Fitting a nanobody to a PTS sugar transporter

The site on this PTS sugar transporter from Actinomycetes posed a mixed chemical problem. Its strands and loops placed charged side chains beside nonpolar ones, and covering such a surface strips water from both.

The target sequence, possibly a single domain, was: MRYRDETDPQRAARLHAKTREKDMATKAEKIVAGLGGIENIDEIEGCITRLRTEVHDASKVDEAALKAAGAHGVVKMGTAIQVVIGTDADPIAADIEDMM

The starting nanobody was: EVQLVESGGGLVQAGGSLRLFCAASGFTFDYYFDAWLRQAPGKRREWVADIETDGTTFYADSVKDRFTISRDNAKNTVSLQMNSLKPEDTAIYFCARDRFTITGGTIRWLAGAEYWGQGTQVTVSS

Predicted starting complex, target first:
């Protein structure tokens, strides 16, 4: 009954990476919805702790939905929308760019 | 030339308090935010707190209610008051400033618009 347990640490690492990757994709999808959908996003970039976005229609931006998606805050300046999300900004921005 | 310089780090006992300062010089732009981040040995850099130019603040859950970020515009300094310190708060603390430009409602991101200090060590002993 001896397993080749050589894969257990690698399996745990793969499960951790897979779970984190899925969580980022789900968070990215919720953030896109809060920004008014993918069609409303003109530009997006991760910077330090924020997603820096330009949207077509600022009235479609749902700040409560963004906070529910894990944003710590939202800064609106016309159609320039910044979503405060912490140090996951770069990977989330990359996930959103893949949707575009 | 633009510069951010952290100070105030040191050794403190658990449960104690420490105040960090970030002196900003050479900046002339109107739109930015300041942040504190930290990095413990062998770990990824972690966000601590943000402050807008208008004083609005945001905190990581791990430091909320213990840390306070503030700005003194007259002195061009950003501060981080750290209370109820834990050994887990041991890290190099960095201040950072990120600028952006808004023209007619459009964000212009500038290459190299992130500015970082060199960091200050905080060590919390039990």
């Amino acid at each position: 009954m001896r397993y080749r347990d050589e894969t257990d640490p690698q399996r745990a690492a793969r499960l951790h990476a897979k779970t984190r990757e899925k969580d980022m994709a789900t968070k990215a999808e919720k953030i896109v919805a809060g920004l008014g959908g993918i069609e409303n996003i003109d530009e997006i970039e991760g910077c330090i702790t924020r997603l820096r976005t330009e949207v077509h229609d600022a009235s479609k931006v749902d700040e409560a939905a963004l906070k529910a998606a894990g944003a710590h805050g939202v800064v609106k300046m016309g159609t320039a929308i910044q979503v405060v999300i912490g140090t996951d900004a770069d990977p989330i921005a990359a996930d959103i760019e893949d949707m575009m | 030339e633009v510069q951010l310089v952290e100070s105030g780090g040191g050794l403190v006992q658990a449960g104690g308090s420490l105040r960090l300062f970030c002196a900003a010089s050479g900046f002339t732009f109107d739109y930015y935010f300041d942040a504190w981040l930290r990095q413990a040995p062998g770990k990824r850099r972690e966000w601590v707190a943000d402050i807008e130019t208008d004083g609005t603040t945001f905190y990581a859950d791990s430091v909320k209610d213990r840390f306070t970020i503030s700005r003194d515009n007259a002195k061009n300094t950003v501060s981080l008051q750290m209370n109820s310190l834990k050994p887990e708060d041991t890290a190099i603390y960095f201040c950072a400033r990120d600028r952006f430009t808004i023209t007619g409602g459009t964000i212009r991101w500038l290459a190299g618009a992130e500015y970082w200090g060199q960091g200050t060590q905080v060590t919390v002993s039990s």

Residues were numbered sequentially along each chain, not by an antibody scheme. All structures were predicted, and each effect came from comparing computed interfaces rather than from measurement.

The variant carrying W109E was predicted to bind about as readily as the starting design. Trp109, in the binder's CDR3 loop, had rested against target Glu43, Glu45 and Arg52, whereas glutamate found no lasting partner. The contacts did not explain why this cost so little, and the mutation was not kept.

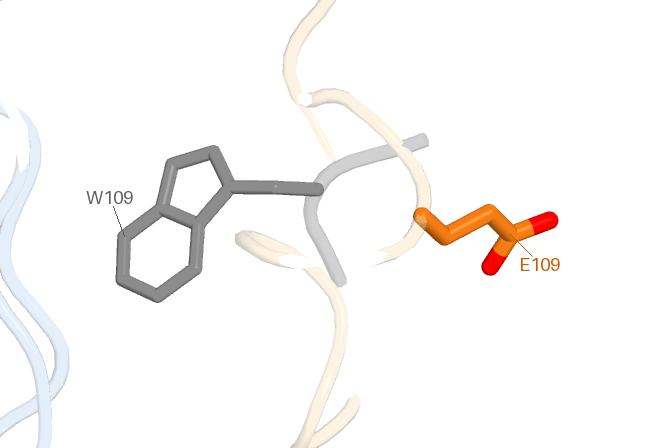
W109E, with the old binder laid onto the new pose, the old side chain gray and the new orange; target residues, blue elsewhere, were too distant to draw. Only one of the repeated predictions is pictured each time, with dashes for its possible hydrogen bonds; a bond that most other predictions lack is treated as absent in the text.

On the next prediction, F33Q left binding about the same. In CDR1, Phe33 had touched target Ile48 and Arg50. Glutamine kept Arg50, lost Ile48 and hydrogen-bonded to target Gln82, perhaps an even trade. The starting design stayed.

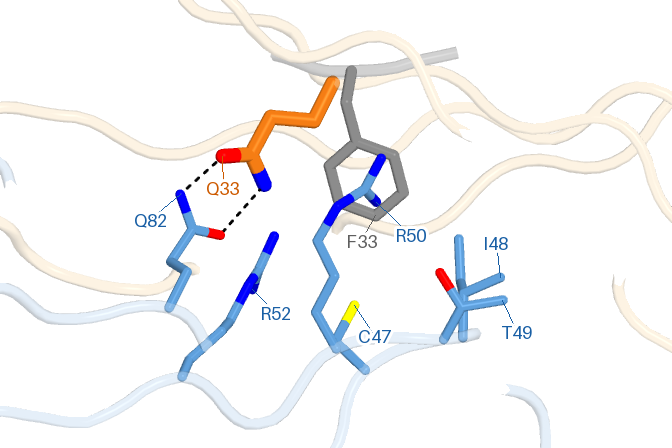
F33Q beside target Ile48, Arg50 and Gln82.

The binder was then changed by F33W, and predicted binding improved. Tryptophan met target Ile48 and Arg50 as phenylalanine had, though its larger ring may have covered them better. Among other shifts, binder Ala96 gained contact with target Ile48 while binder Asp98 lost it. This became the best design so far.

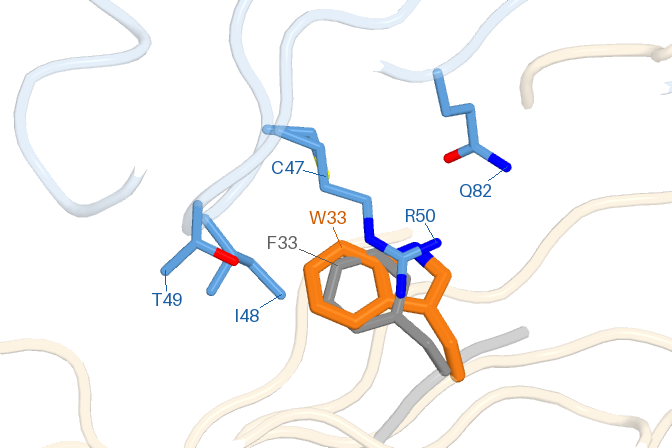
F33W beside target Ile48, Arg50 and Gln82.

With F58G added, the binder was expected to bind far less readily. Phe58 in CDR2 had covered target His72, Gly73, Val75 and Val84, and the glycine variant could not be placed reliably. Removing the side chain probably uncovered this patch and loosened the backbone.

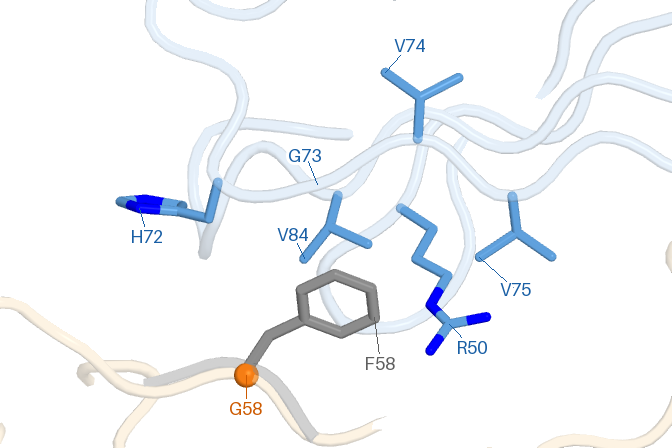
F58G laid onto the earlier pose, near target His72, Gly73, Val75 and Val84.

In the model, E52N made binding stronger. Glu52 in CDR2 had formed a salt bridge with target Arg50 and touched target Val75; asparagine hydrogen-bonded to the arginine instead. Since binder Asp50 already paired with that charge, a neutral partner may have avoided crowding two acids together. The best design so far now carried F33W+E52N.

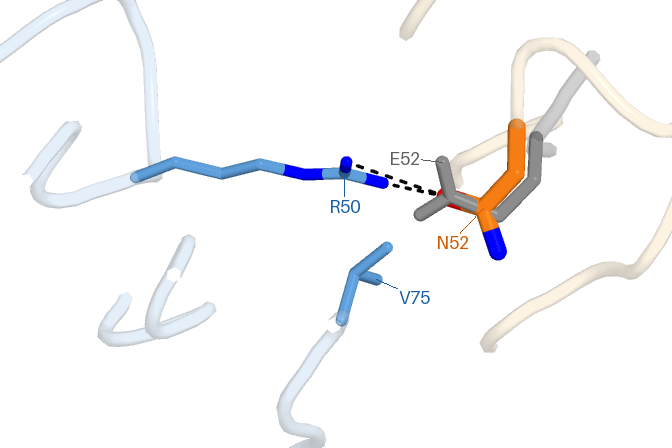
E52N beside target Arg50 and Val75.

The mutation E114L brought a large predicted impairment. Glu114 in CDR3 had lain against target Cys47 and Ile48 and hydrogen-bonded to the latter's backbone. Leucine retained only the packing against Ile48, probably leaving that backbone group without a partner.

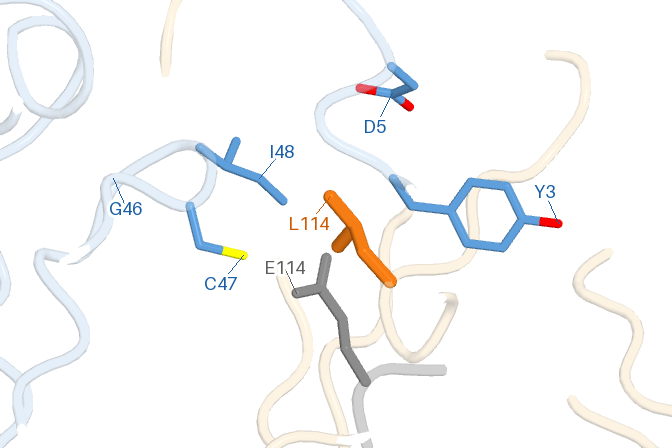
E114L near target Gly46, Cys47 and Ile48.

The I107Y variant was predicted to bind less readily. Ile107 in CDR3 had nestled against target Met77 and Ala80, while tyrosine only grazed target Glu54 and Ala80. A hydrogen bond that binder Trp33 had by now formed with target Gln82 also disappeared. The compact aliphatic side chain apparently suited this nonpolar spot better.

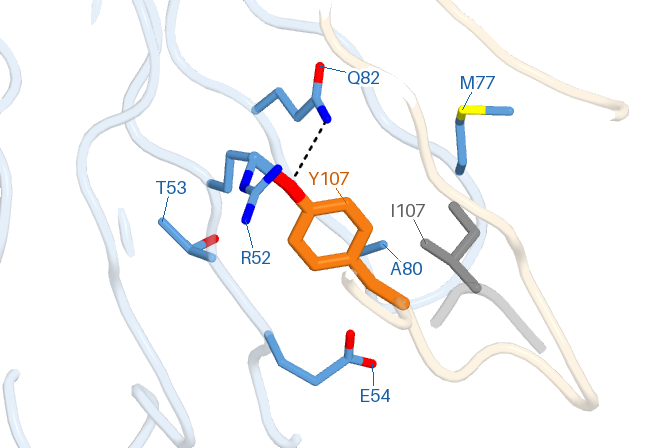
I107Y near target Glu54, Met77 and Ala80.

As computed, D98M made binding much weaker. Asp98 in CDR3 had touched target Cys47 and formed a salt bridge with target Arg52. Methionine lay against target Cys47 and Ile48 but offered the arginine no countercharge, the likely cost. The salt bridge from binder Arg44 to target Asp88 was lost too.

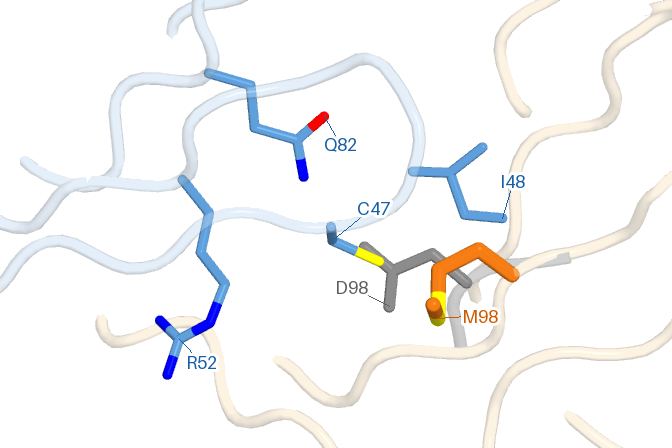
D98M near target Cys47, Ile48 and Arg52.

Changing the binder by F58M enhanced predicted binding. Phenylalanine had contacted target Gly73, Val75 and Val84, while methionine kept only Val84. Elsewhere, binder Trp109 reached target Ala80 and hydrogen-bonded to the backbone of target Thr53, and binder Leu110 gained a backbone hydrogen bond to target Arg52. The flexible side chain may have let CDR3 settle closer. The best design so far became F33W+E52N+F58M.

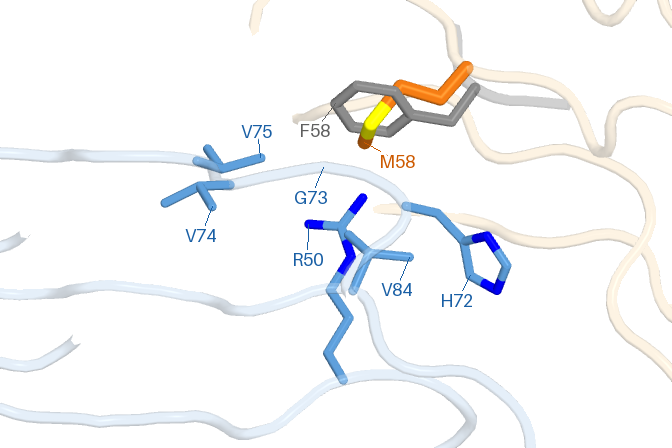
F58M near target Gly73, Val75 and Val84.

Carrying D50Y, the binder was expected to bind far less readily. Asp50 in CDR2 had made a salt bridge with target Arg50, and the tyrosine variant had no dependable binding geometry. Lost charge, added bulk or both could have been responsible.

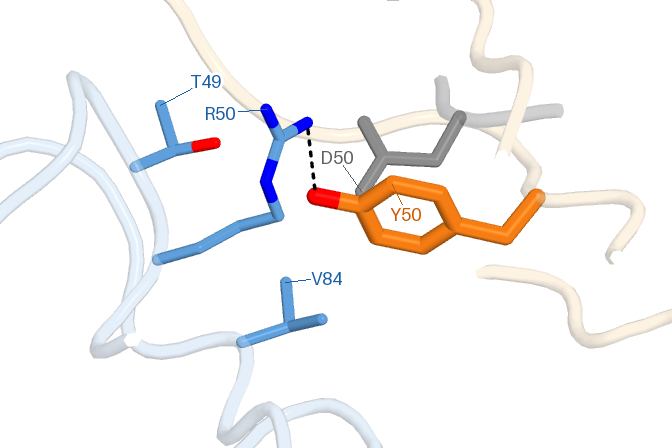
D50Y with target Thr49, Arg50 and Val84.

By prediction, A96G weakened binding greatly. Ala96, at the base of CDR3, had pressed against target Ile48, which glycine scarcely reached, and binder Phe100 lost target Met77. The methyl group may have both filled a small gap and steadied the loop.

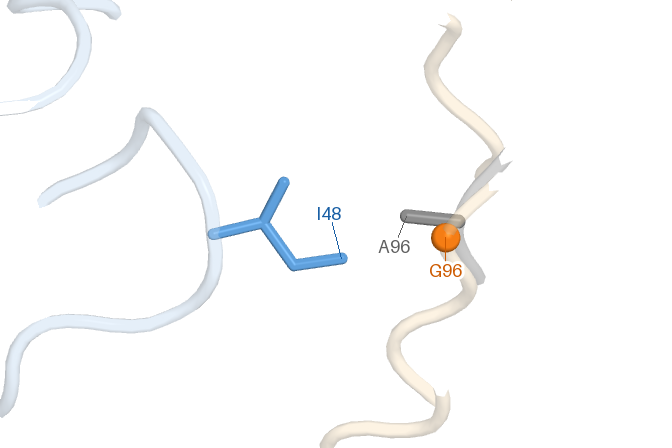
A96G beside target Ile48.

The reversion W33F caused a large drop in modelled binding. Phenylalanine still met target Ile48 and Arg50 but could not donate tryptophan's hydrogen bond to target Gln82. Glutamine had earlier supplied such a bond without the Ile48 contact, suggesting that tryptophan's value here lay in providing both.

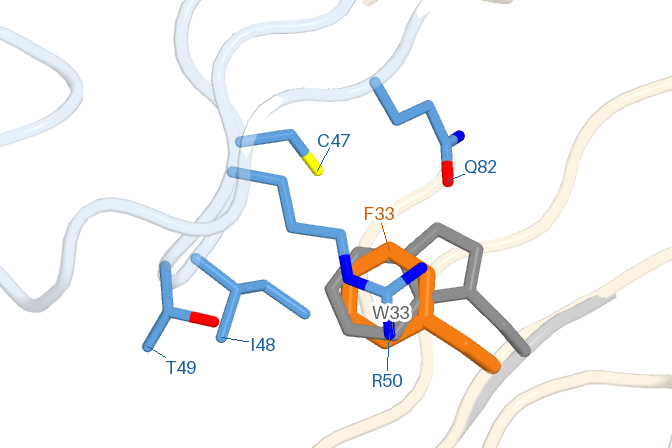
W33F beside target Ile48, Arg50 and Gln82.

With E114F, the binder was predicted to engage the target far less readily. Phenylalanine preserved glutamate's packing against target Cys47 and Ile48, but not its hydrogen bond to the backbone. Binder Arg44 and Arg45 also lost their links to target Asp88 and Thr87. Together with the leucine result, this implied that packing could not replace the polar bond.

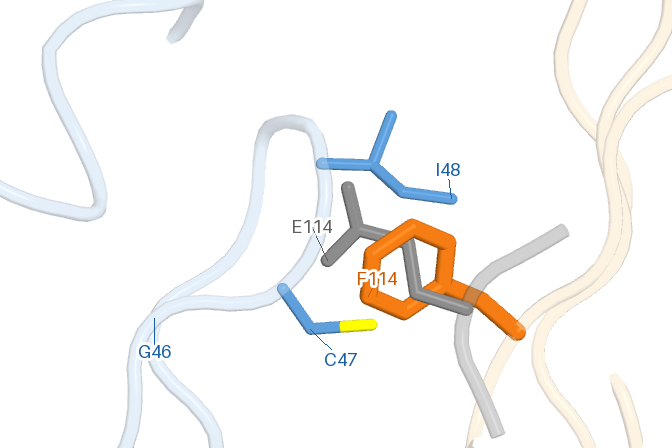
E114F near target Gly46, Cys47 and Ile48.

In the calculation, R97V made binding weaker. Both arginine and valine at this CDR3 position merely brushed target Ile48, so direct contacts did not explain the result. Binder Trp47 lost contact with target Val84, hinting at an indirect effect.

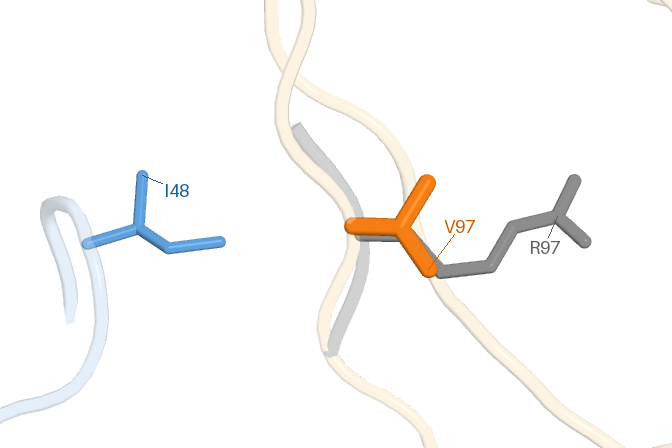
R97V near target Ile48.

The binder was next altered by W109L, which impaired predicted binding. Tryptophan had lain against target Arg52, Ala80 and Gln82 and bonded to the backbone of target Thr53. Leucine touched only target Glu43 and Arg52. Glutamate had been tolerated here in the starting design, so the ring may have mattered only once its newer contacts formed.

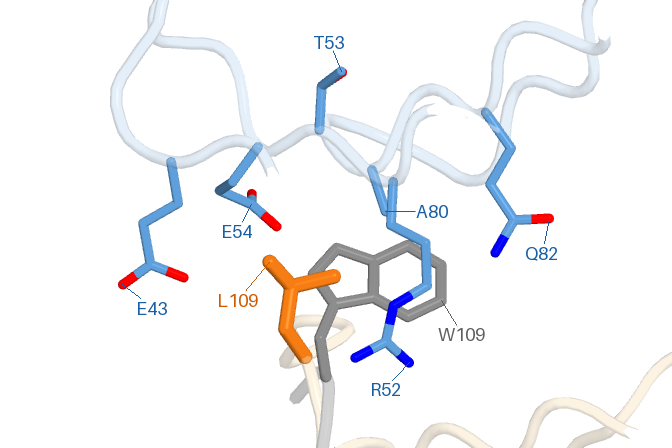
W109L near target Glu43, Arg52, Thr53, Ala80 and Gln82.

The D50S variant was expected to bind much less readily. Without the aspartate that had paired with target Arg50, no trustworthy pose emerged. Small serine fared like bulky tyrosine, pointing to lost charge as the shared cause.

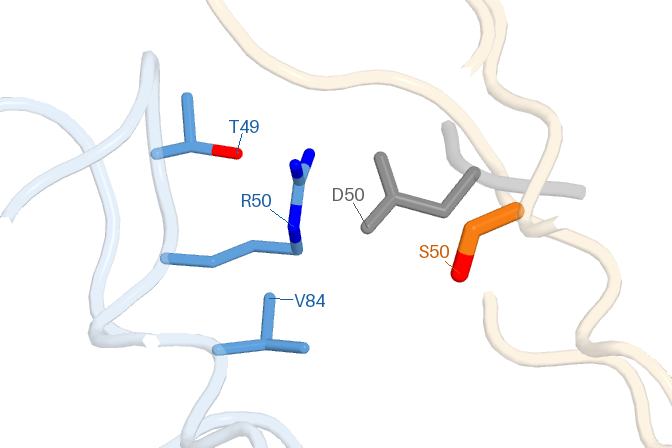
D50S with target Thr49, Arg50 and Val84.

According to the model, W33R made binding far weaker. Tryptophan had engaged target Ile48, Arg50 and Gln82, whereas the arginine variant's placement was uncertain. A positive charge beside target Arg50 was plausibly repelled.

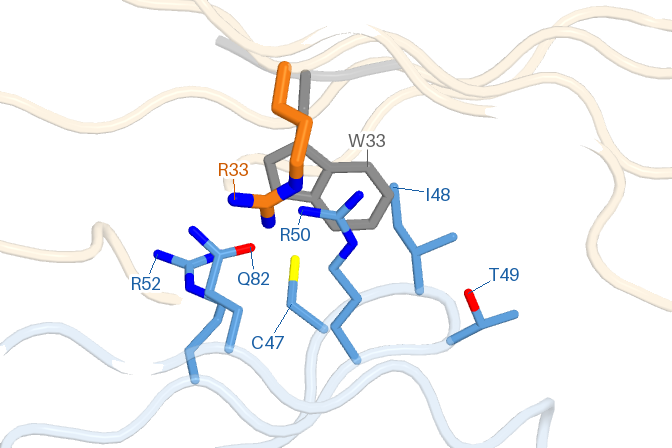
W33R with target Ile48, Arg50 and Gln82.

Introducing N52Y led to a severe predicted loss of binding. Asparagine had hydrogen-bonded to target Arg50, and with tyrosine no convincing complex was found. Glutamate and asparagine had both fitted here, so the ring was probably too bulky.

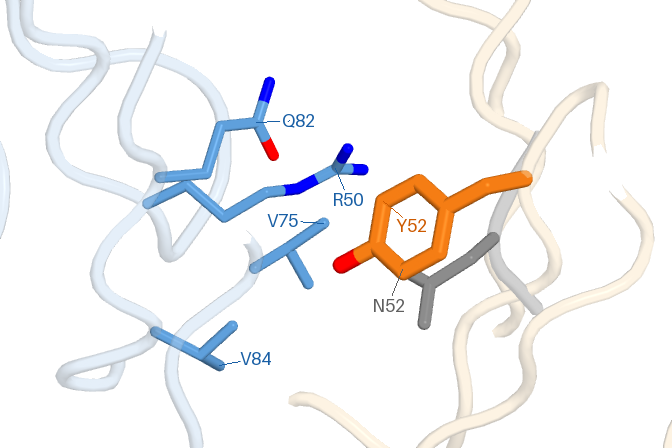
N52Y with target Arg50, Val75, Gln82 and Val84.

The best design overall carried F33W+E52N+F58M and was predicted to bind far better than the start, with a confidently modelled interface. Its sequence was: EVQLVESGGGLVQAGGSLRLFCAASGFTFDYYWDAWLRQAPGKRREWVADINTDGTTMYADSVKDRFTISRDNAKNTVSLQMNSLKPEDTAIYFCARDRFTITGGTIRWLAGAEYWGQGTQVTVSS

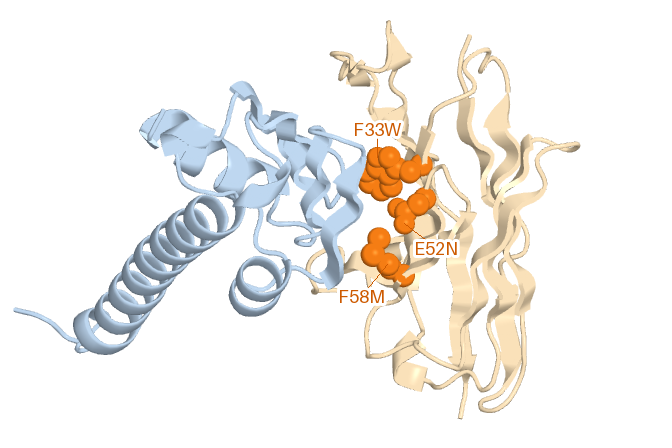
The final complex, with the target pale blue, the binder pale orange and the mutated side chains as orange spheres.

For this target, the predictions favored a binder that answered each central arginine with an acid: Asp50 for target Arg50 and Asp98 for target Arg52, with neutral Asn52 assisting the first pair. Around target Ile48, they favored binder Ala96 for close packing, Glu114 for a hydrogen bond to the backbone, and Trp33 for a broad ring that also bonded to target Gln82. Along the strands, they preferred flexible, nonpolar Met58, compact Ile107 and aromatic Trp109 on the binder, with its Arg97 best left in place. The changes to avoid were neutral replacements for the acids at binder positions 50, 98 and 114, glycine at 58 or 96, tyrosine at 52 or 107, and a positive charge at 33.